Tuning a minibinder against a phage terminase small subunit

A single cysteine sits among the leucines, valines and alanines of a mostly helical patch on the phage terminase small subunit from Escherichia. That patch, edged by arginines and a glutamate, is the site for a 74-residue minibinder. Nothing here has been tested at the bench: the structures and every effect on binding are a model's predictions.

Target sequence, possibly one domain of the protein: MITPAQQHWQNVMAQRAGRANEGVDHAARTAHEEVLYRLRLAQARLKGVQARSAKAAIKKELLPDFSGWIEGTLEADGGQQDEVIATLMVWAIDCGDLPLALRIGAYVVRHNLIMPDNFGRTAATVLTEQICNPVLTQAGADAD

Starting binder: QKRKLVFSDEELKDLAEILEALMENPSEDPFYRFAELFKYFDPDTIERLLEFVDDTKVKRRIRRIFRRLFKRSF

Modelled complex:
């Protein structure tokens, strides 16, 4: 778990990354590399877990460590390609955090970000398939 | 049928933005699939959602879909 100071720093750097003209903010680039490294460590941990529900629990545990990057990225609204934010949209969906999923989803679709997807699906398609199918299934079950 | 999805104003704002973006997709199929959620919205929620939608084409489409979904429910 990262500290409040680290969260603030990630927020500031994510905002700088979103506002930078291409390739001139070395500190923001380094910060993106750091958050991506933390994402890669989390993904490696998830590979060792088989049950989908156990993966979702780990994602829910780890999501708060990325809150600074998420909030800073959304605030700046820069639209740069960013594997971290795109992956975190999917994690929010997997955790059932609908408010967070919609907030990130609006950004990802608005900017048509490249998704971490084996089939090259667009952000719009991934959002639709990942949110609508589970939500519609759950809502139908609750109605009965 | 007795239970409906409940949304905050902030969630509806984000949902409106998503729906507007999906409408501009070359294929409208994602828009219509996402609109299937309207089955689980009550009428007040649809009216609240429409307050956050800026594009009149999108508003018209949402109203049409909602009316179709609920004509047989009343």
């Amino acid at each position: 778990m990262i500290t409040p100071a680290q969260q603030h720093w990630q927020n500031v750097m994510a905002q700088r990354a979103g506002r930078a003209n291409e390739g001139v903010d070395h500190a923001a680039r380094t910060a993106h590399e750091e958050v991506l490294y933390r994402l890669r460590l989390a993904q490696a941990r998830l590979k060792g877990v088989q049950a989908r529900s156990a993966k979702a629990a780990i994602k829910k545990e780890l999501l708060p460590d990325f809150s600074g990057w998420i909030e800073g990225t959304l605030e700046a609204d820069g639209g740069q390609q960013d594997e971290v934010i795109a992956t975190l949209m999917v994690w929010a969906i997997d955790c059932g955090d609908l408010p967070l999923a919609l907030r990130i989803g609006a950004y990802v679709v608005r900017h048509n970000l490249i998704m971490p997807d084996n089939f090259g699906r667009t952000a719009a398609t991934v959002l639709t398939e990942q949110i609508c199918n589970p939500v519609l299934t759950q809502a139908g079950a609750d109605a009965d | 049928q007795k239970r409906k999805l409940v949304f905050s104003d902030e969630e509806l704002k984000d949902l409106a933005e998503i729906l507007e973006a999906l409408m501009e997709n070359p294929s409208e199929d994602p828009f219509y699939r996402f609109a299937e959620l309207f089955k689980y919205f009550d009428p007040d929620t649809i009216e609240r959602l429409l307050e956050f939608v800026d594009d009149t084409k999108v508003k018209r489409r949402i109203r049409r879909i909602f009316r179709r979904l609920f004509k047989r429910s009343f």

Residues numbered above 74 belong to the target, and the rest to the binder. At the start, the binder's first helix lies along L102, A106 and R110, while its second covers the stretch from T128 to L136, including that cysteine, C132. Each mutant is made from the current lead and compared with it.

What happens with E11→M and I18→D, both in the first helix?

Result: The mutant underperforms badly in silico, and is dropped. E11 rests against P99 and L102, and I18 sits among L102, G105, A106 and L127, but the mutant cannot be placed on the target reliably. A charged aspartate in that nonpolar hollow is a likely culprit, though neither swap is tested alone.

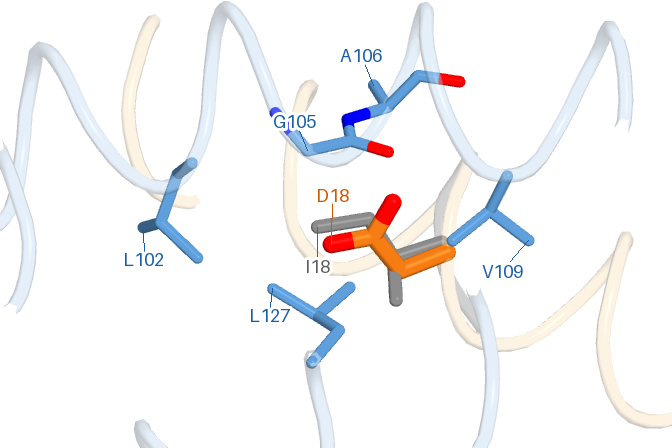
I18→D laid onto the earlier pose near L102, G105, A106, V109 and L127, with the old side chain gray, the new one orange and target residues blue. The close-ups each come from a single predicted structure, whose polar contacts are dashed; the discussion ignores those that don't recur across predictions.

How about P26→G, in the loop after the first helix, with E36→Q in the second?

Result: Predicted binding is essentially unchanged, so the starting design remains the current lead. Neither proline nor glycine at 26 keeps steady contact with the target. E36 leans on L136, which the neutral glutamine only brushes, suggesting that this contact matters little.

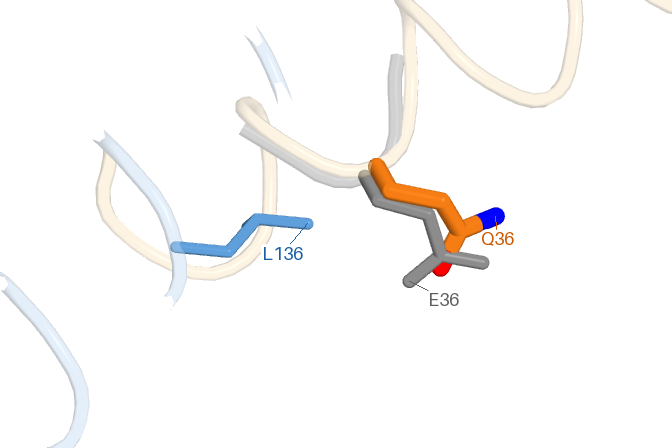
E36→Q beside the target's L136.

What do N25→H in that loop and P30→L in the second helix do?

Result: The modelled interaction gets stronger, and this mutant becomes the current lead. N25 only grazes A124, whereas histidine settles against it and hydrogen-bonds to T122. P30 skims A124 and T128, while the longer leucine fits against both and T125. Nearby, F34 trades C132 for L127. Both new side chains seem to fill loosely occupied space, and either could deserve the credit.

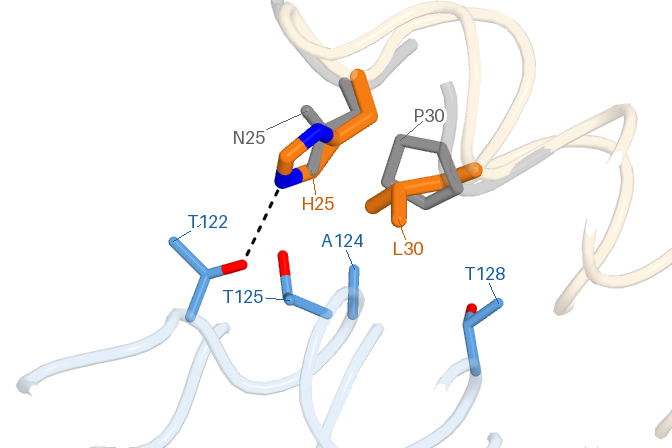
P30→L and N25→H with T122, A124, T125 and T128.

What comes of E17→D and F34→L, one in each interface helix?

Result: This is a poorer predicted binder, and it is set aside. E17 forms a salt bridge with R110, which the shorter aspartate hardly reaches. The ring of F34 lies against L127, T128 and I131, but leucine keeps just a light touch on I131. I18 also loses L127. Both swaps sacrifice reach, so the blame cannot be divided.

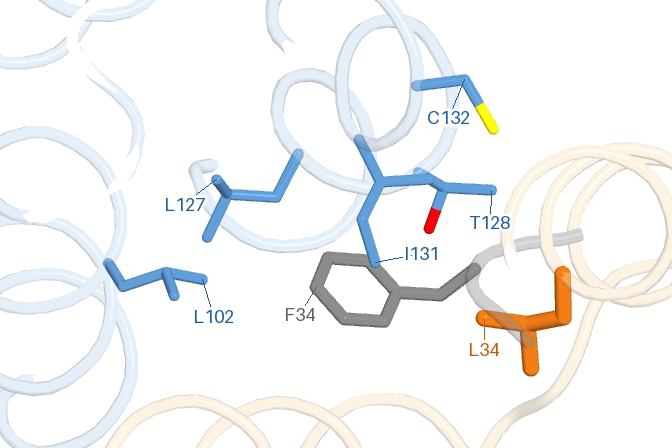
F34→L among L102, L127, T128, I131 and C132.

What about R33→H alone, in the second helix?

Result: The swap is computed to be unfavorable and is not kept. Arginine lies along E129 and forms a salt bridge with it. Histidine, shorter and mostly uncharged, contacts T128 and C132 instead, which apparently does not make up for the lost charge pair.

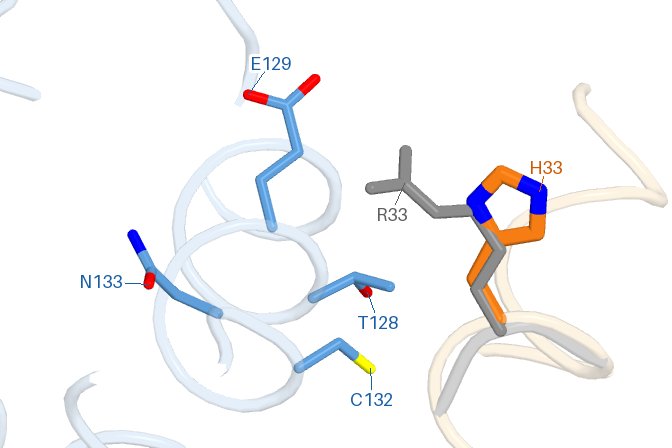
R33→H near T128, E129, C132 and N133.

How do Q1→S, at the N-terminus, and L37→H, in the second helix, fare?

Result: The pair outperforms the current lead in silico and replaces it. Position 1 has no lasting target contact either way. L37 touches I131 and L136, while histidine sits against C132 and hydrogen-bonds to the backbone of T128, something leucine's side chain cannot do. Elsewhere, L22 and H25 leave A124 for V109, where H25 finds a backbone hydrogen bond. Position 37 looks the likelier contributor.

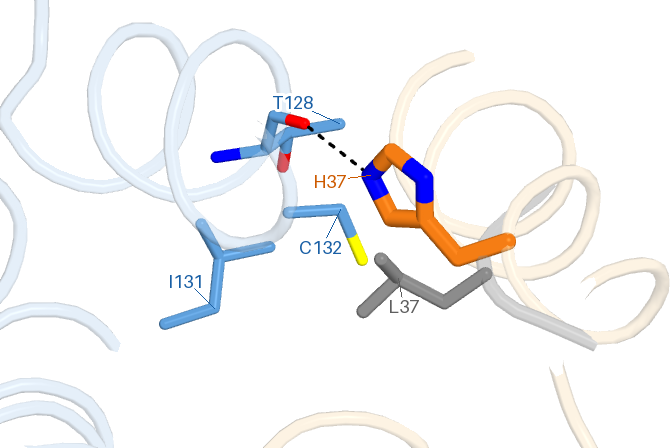
L37→H with T128, I131 and C132, the old binder laid onto the new pose.

What does F7→L do in the N-terminal loop?

Result: The predicted effect is positive, making this the current lead. The phenylalanine rests on L98, while leucine only skims L98 and L102, so local contact does not explain the gain. Farther off, Y40 picks up C132 and V135, and L15 loosens from L102. The smaller side chain may let the binder settle differently.

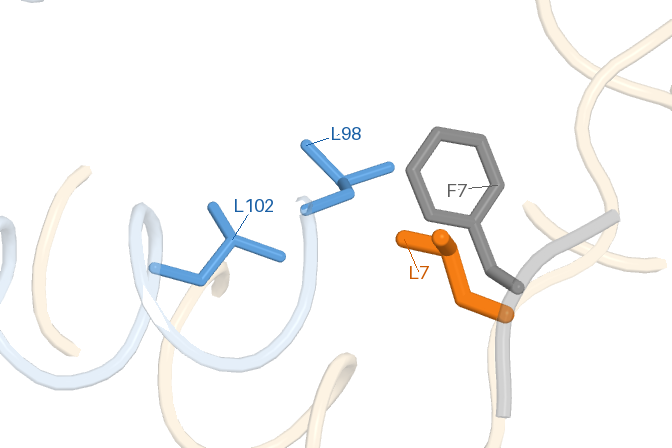
F7→L next to L98 and L102.

What if H37→L restores the original residue in the second helix?

Result: The modelled interaction gets weaker, so histidine stays. Leucine still touches C132 but cannot make the hydrogen bond to the T128 backbone. The binder also moves, with L5 losing V135 and L22 going from V109 back to A124. This single swap shows that H37 itself helps, plausibly because a polar bond fixes the helix's position more precisely than nonpolar contact does.

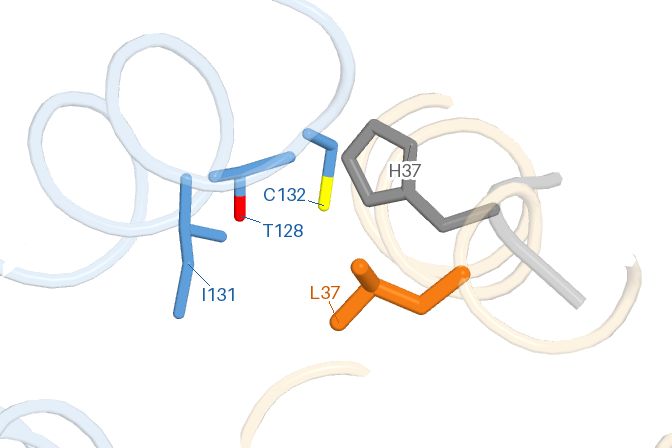
H37→L beside T128, I131 and C132.

How does L15→K play out in the first helix?

Result: The swap is computed to be strongly unfavorable and is discarded. L15 has only marginal contact with L102, yet with lysine the model finds no dependable placement for the binder. So light a contact hardly explains that. A charge may be unwelcome near L98 and L102, or the leucine may support the binder's own fold.

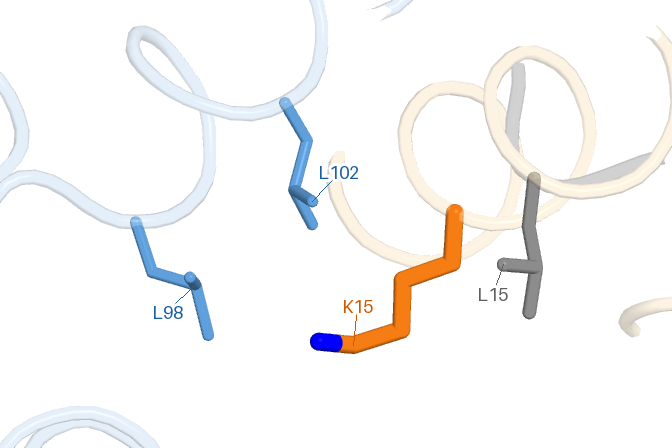
L15→K near L98 and L102.

What follows from E11→R and D14→S, a turn apart in the first helix?

Result: The mutant is a far poorer predicted binder, and the current lead stands. E11 lies against P99 and L102, and D14 against L102 and R103. With both replaced, no trustworthy complex emerges. Removing two acids and adding a positive charge near R103 could be the trouble, though the swaps cannot be judged separately.

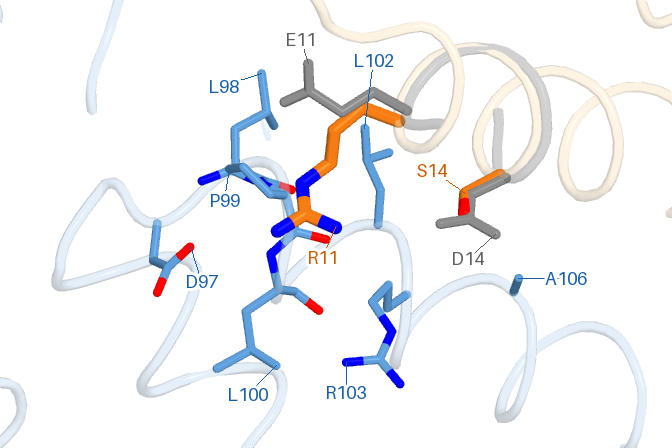
E11→R and D14→S laid onto the earlier pose, near target residues including P99, L102 and R103.

What about F34→I, in the second helix?

Result: The predicted effect is large and negative, so F34 is retained. Of the ring's partners, L127, T128 and I131, isoleucine keeps only T128. The binder changes position, and L22 and H25 lose their hold on V109. Like leucine earlier, isoleucine is nonpolar but seems too small to span this surface.

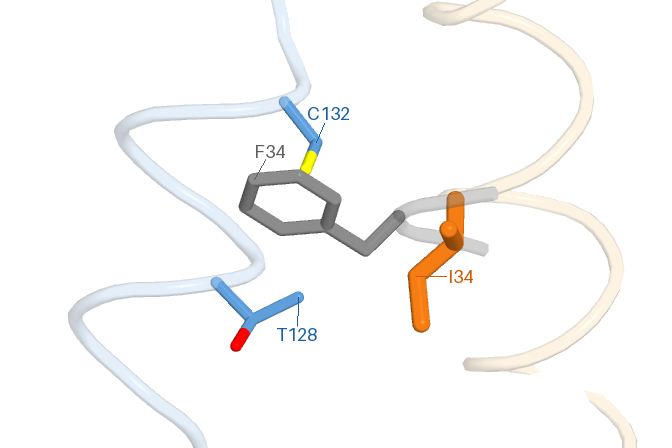
F34→I with T128 and C132, the old binder laid onto the new pose.

What happens with D44→E and I62→L, in the third and fourth helices?

Result: The mutant underperforms by a wide margin in silico and is dropped. Neither position holds a steady target contact before or after, so direct contacts offer no explanation. Still, the binder sits differently, with L5 leaving V135 and P26 leaving T122 and A124. Even conservative swaps may alter how its helices fit together.

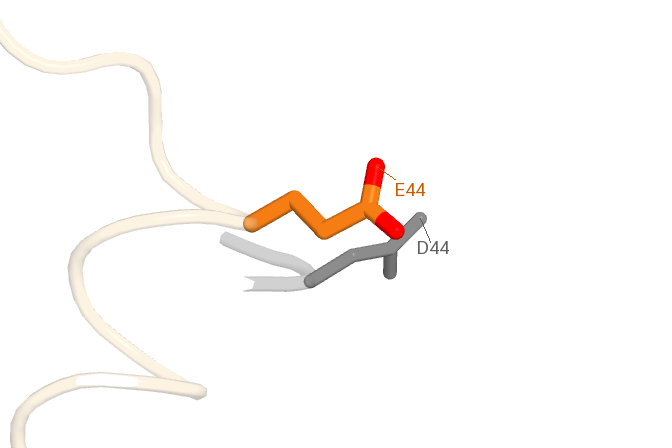
D44→E, with no target residue close enough to be drawn.

How does P26→V fare in the loop between the interface helices?

Result: The modelled interaction gets much weaker, and proline stays. In the current lead P26 nestles against T122 and A124, whereas valine merely brushes A124. The binder shifts, and H25 loses its bond to V109. Glycine was tolerated here, alongside E36→Q, when the position had no steady contact. Proline may matter more now that the loop engages the target, or branched valine may suit the turn poorly.

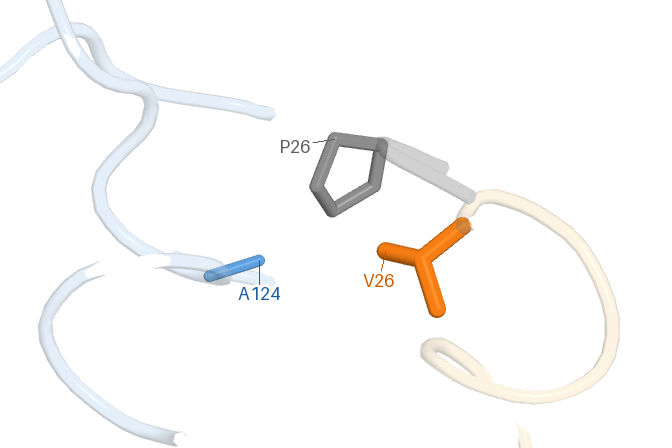
P26→V beside A124, the old binder laid onto the new pose.

What do R3→I, in the N-terminal loop, and L15→F, in the first helix, do together?

Result: The combination is computed to be unfavorable and is not carried forward. Isoleucine reaches L136 and A139, where R3 has no steady partner, and phenylalanine grazes L102 much as leucine does. But the binder is displaced, costing the H25 bond to V109, P26's contact with T122 and F34's with I131. Those losses seem to outweigh the gain, whichever swap causes them.

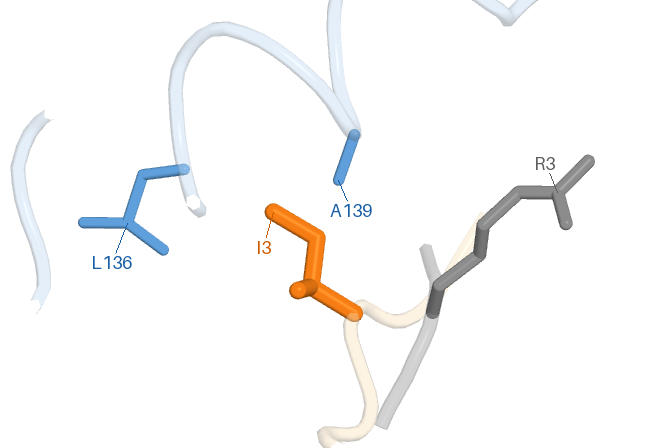
R3→I with L136 and A139, the old binder laid onto the new pose.

What comes of V6→D, in the N-terminal loop, paired with H37→L?

Result: The predicted effect is negative, leaving the current lead in place. Neither residue at 6 keeps contact with the target. Leucine at 37 again forfeits the T128 backbone bond and now scarcely meets C132. As the binder moves, H25 loses V109 and N112. This agrees with H37→L alone and says little about V6→D.

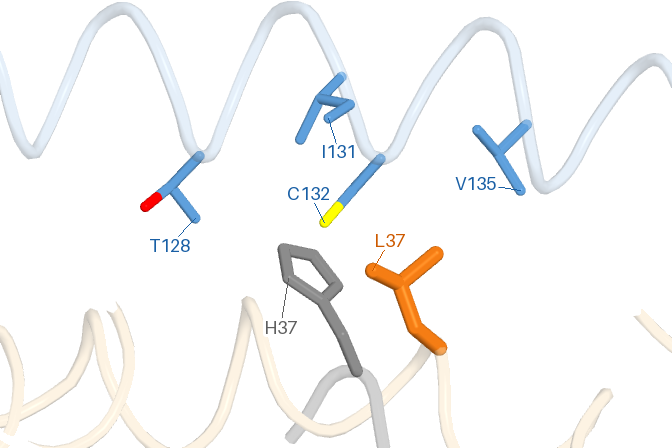
H37→L near T128, I131, C132 and V135.

What about H25→R, in the loop after the first helix?

Result: Arginine makes a much poorer predicted binder and is rejected. H25 hydrogen-bonds to the V109 backbone and tucks against R110 and N112, while the mutant has no convincing placement. A long, positive side chain probably fits badly beside R110, where a compact, mostly neutral ring is comfortable.

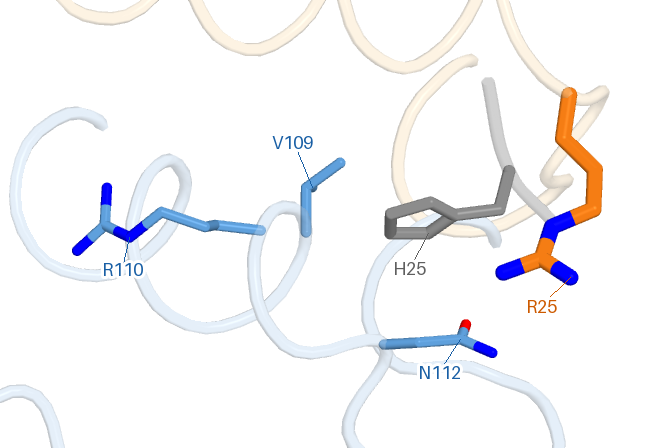
H25→R laid onto the earlier pose, with V109, R110 and N112.

How does F34→E play out in the second helix?

Result: In silico it underperforms heavily, so F34 stays. Glutamate gives up L127, T128 and I131, touches T125 instead, and lands near the like-charged E129. The binder repositions, with I18 losing L102 and L22 losing V109. Charge repulsion likely adds to the loss of the ring's broad nonpolar contact.

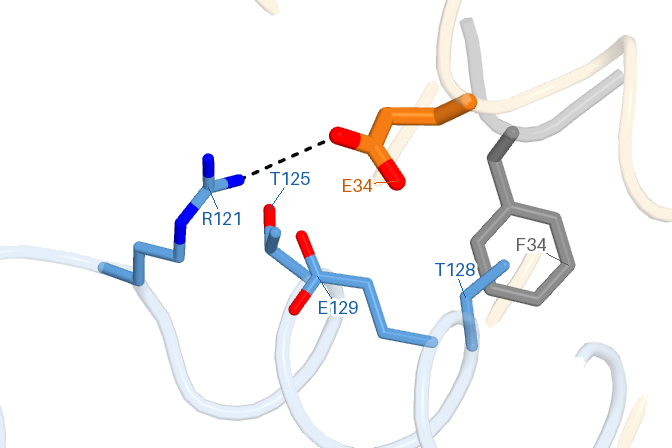
F34→E near R121, T125, T128 and E129, the old binder laid onto the new pose.

The best design overall is the mutant that introduced F7→L, which also carries Q1→S, N25→H, P30→L and L37→H. It is a far better predicted binder than the start, and its interface is modelled with confidence.

Final binder: SKRKLVLSDEELKDLAEILEALMEHPSEDLFYRFAEHFKYFDPDTIERLLEFVDDTKVKRRIRRIFRRLFKRSF

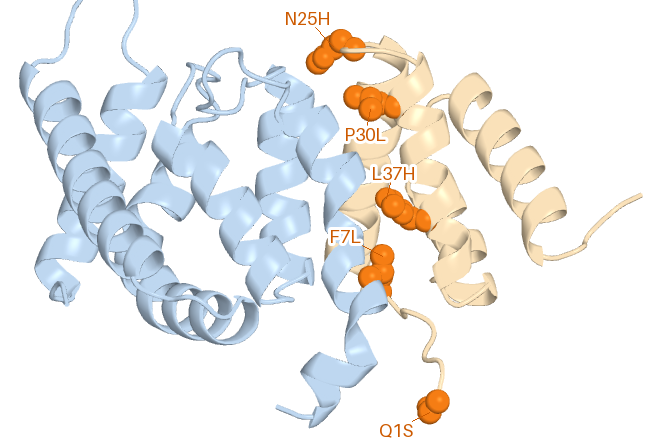
The final complex, with the target pale blue, the binder pale orange and the side chains that differ from the start as orange spheres.

For this target, the predictions favor a nonpolar center held in place by polar contacts. The clearest preferences come from single swaps: phenylalanine at 34 across L127, T128 and I131, histidines at 25 and 37 bonding to the backbone at V109 and T128, and arginine at 33 paired with E129. Proline is favored over valine at 26, leucine over lysine at 15, and leucine over phenylalanine at 7.

With less certainty, since these changed only in pairs, the predictions favor nonpolar I18 against L102 and L127, L30 against A124, T125 and T128, acids at 11 and 14, and a glutamate at 17 long enough to reach R110. They argue against smaller or acidic side chains at 34, a positive charge at 15 or 25, and assuming that a swap away from the interface is harmless.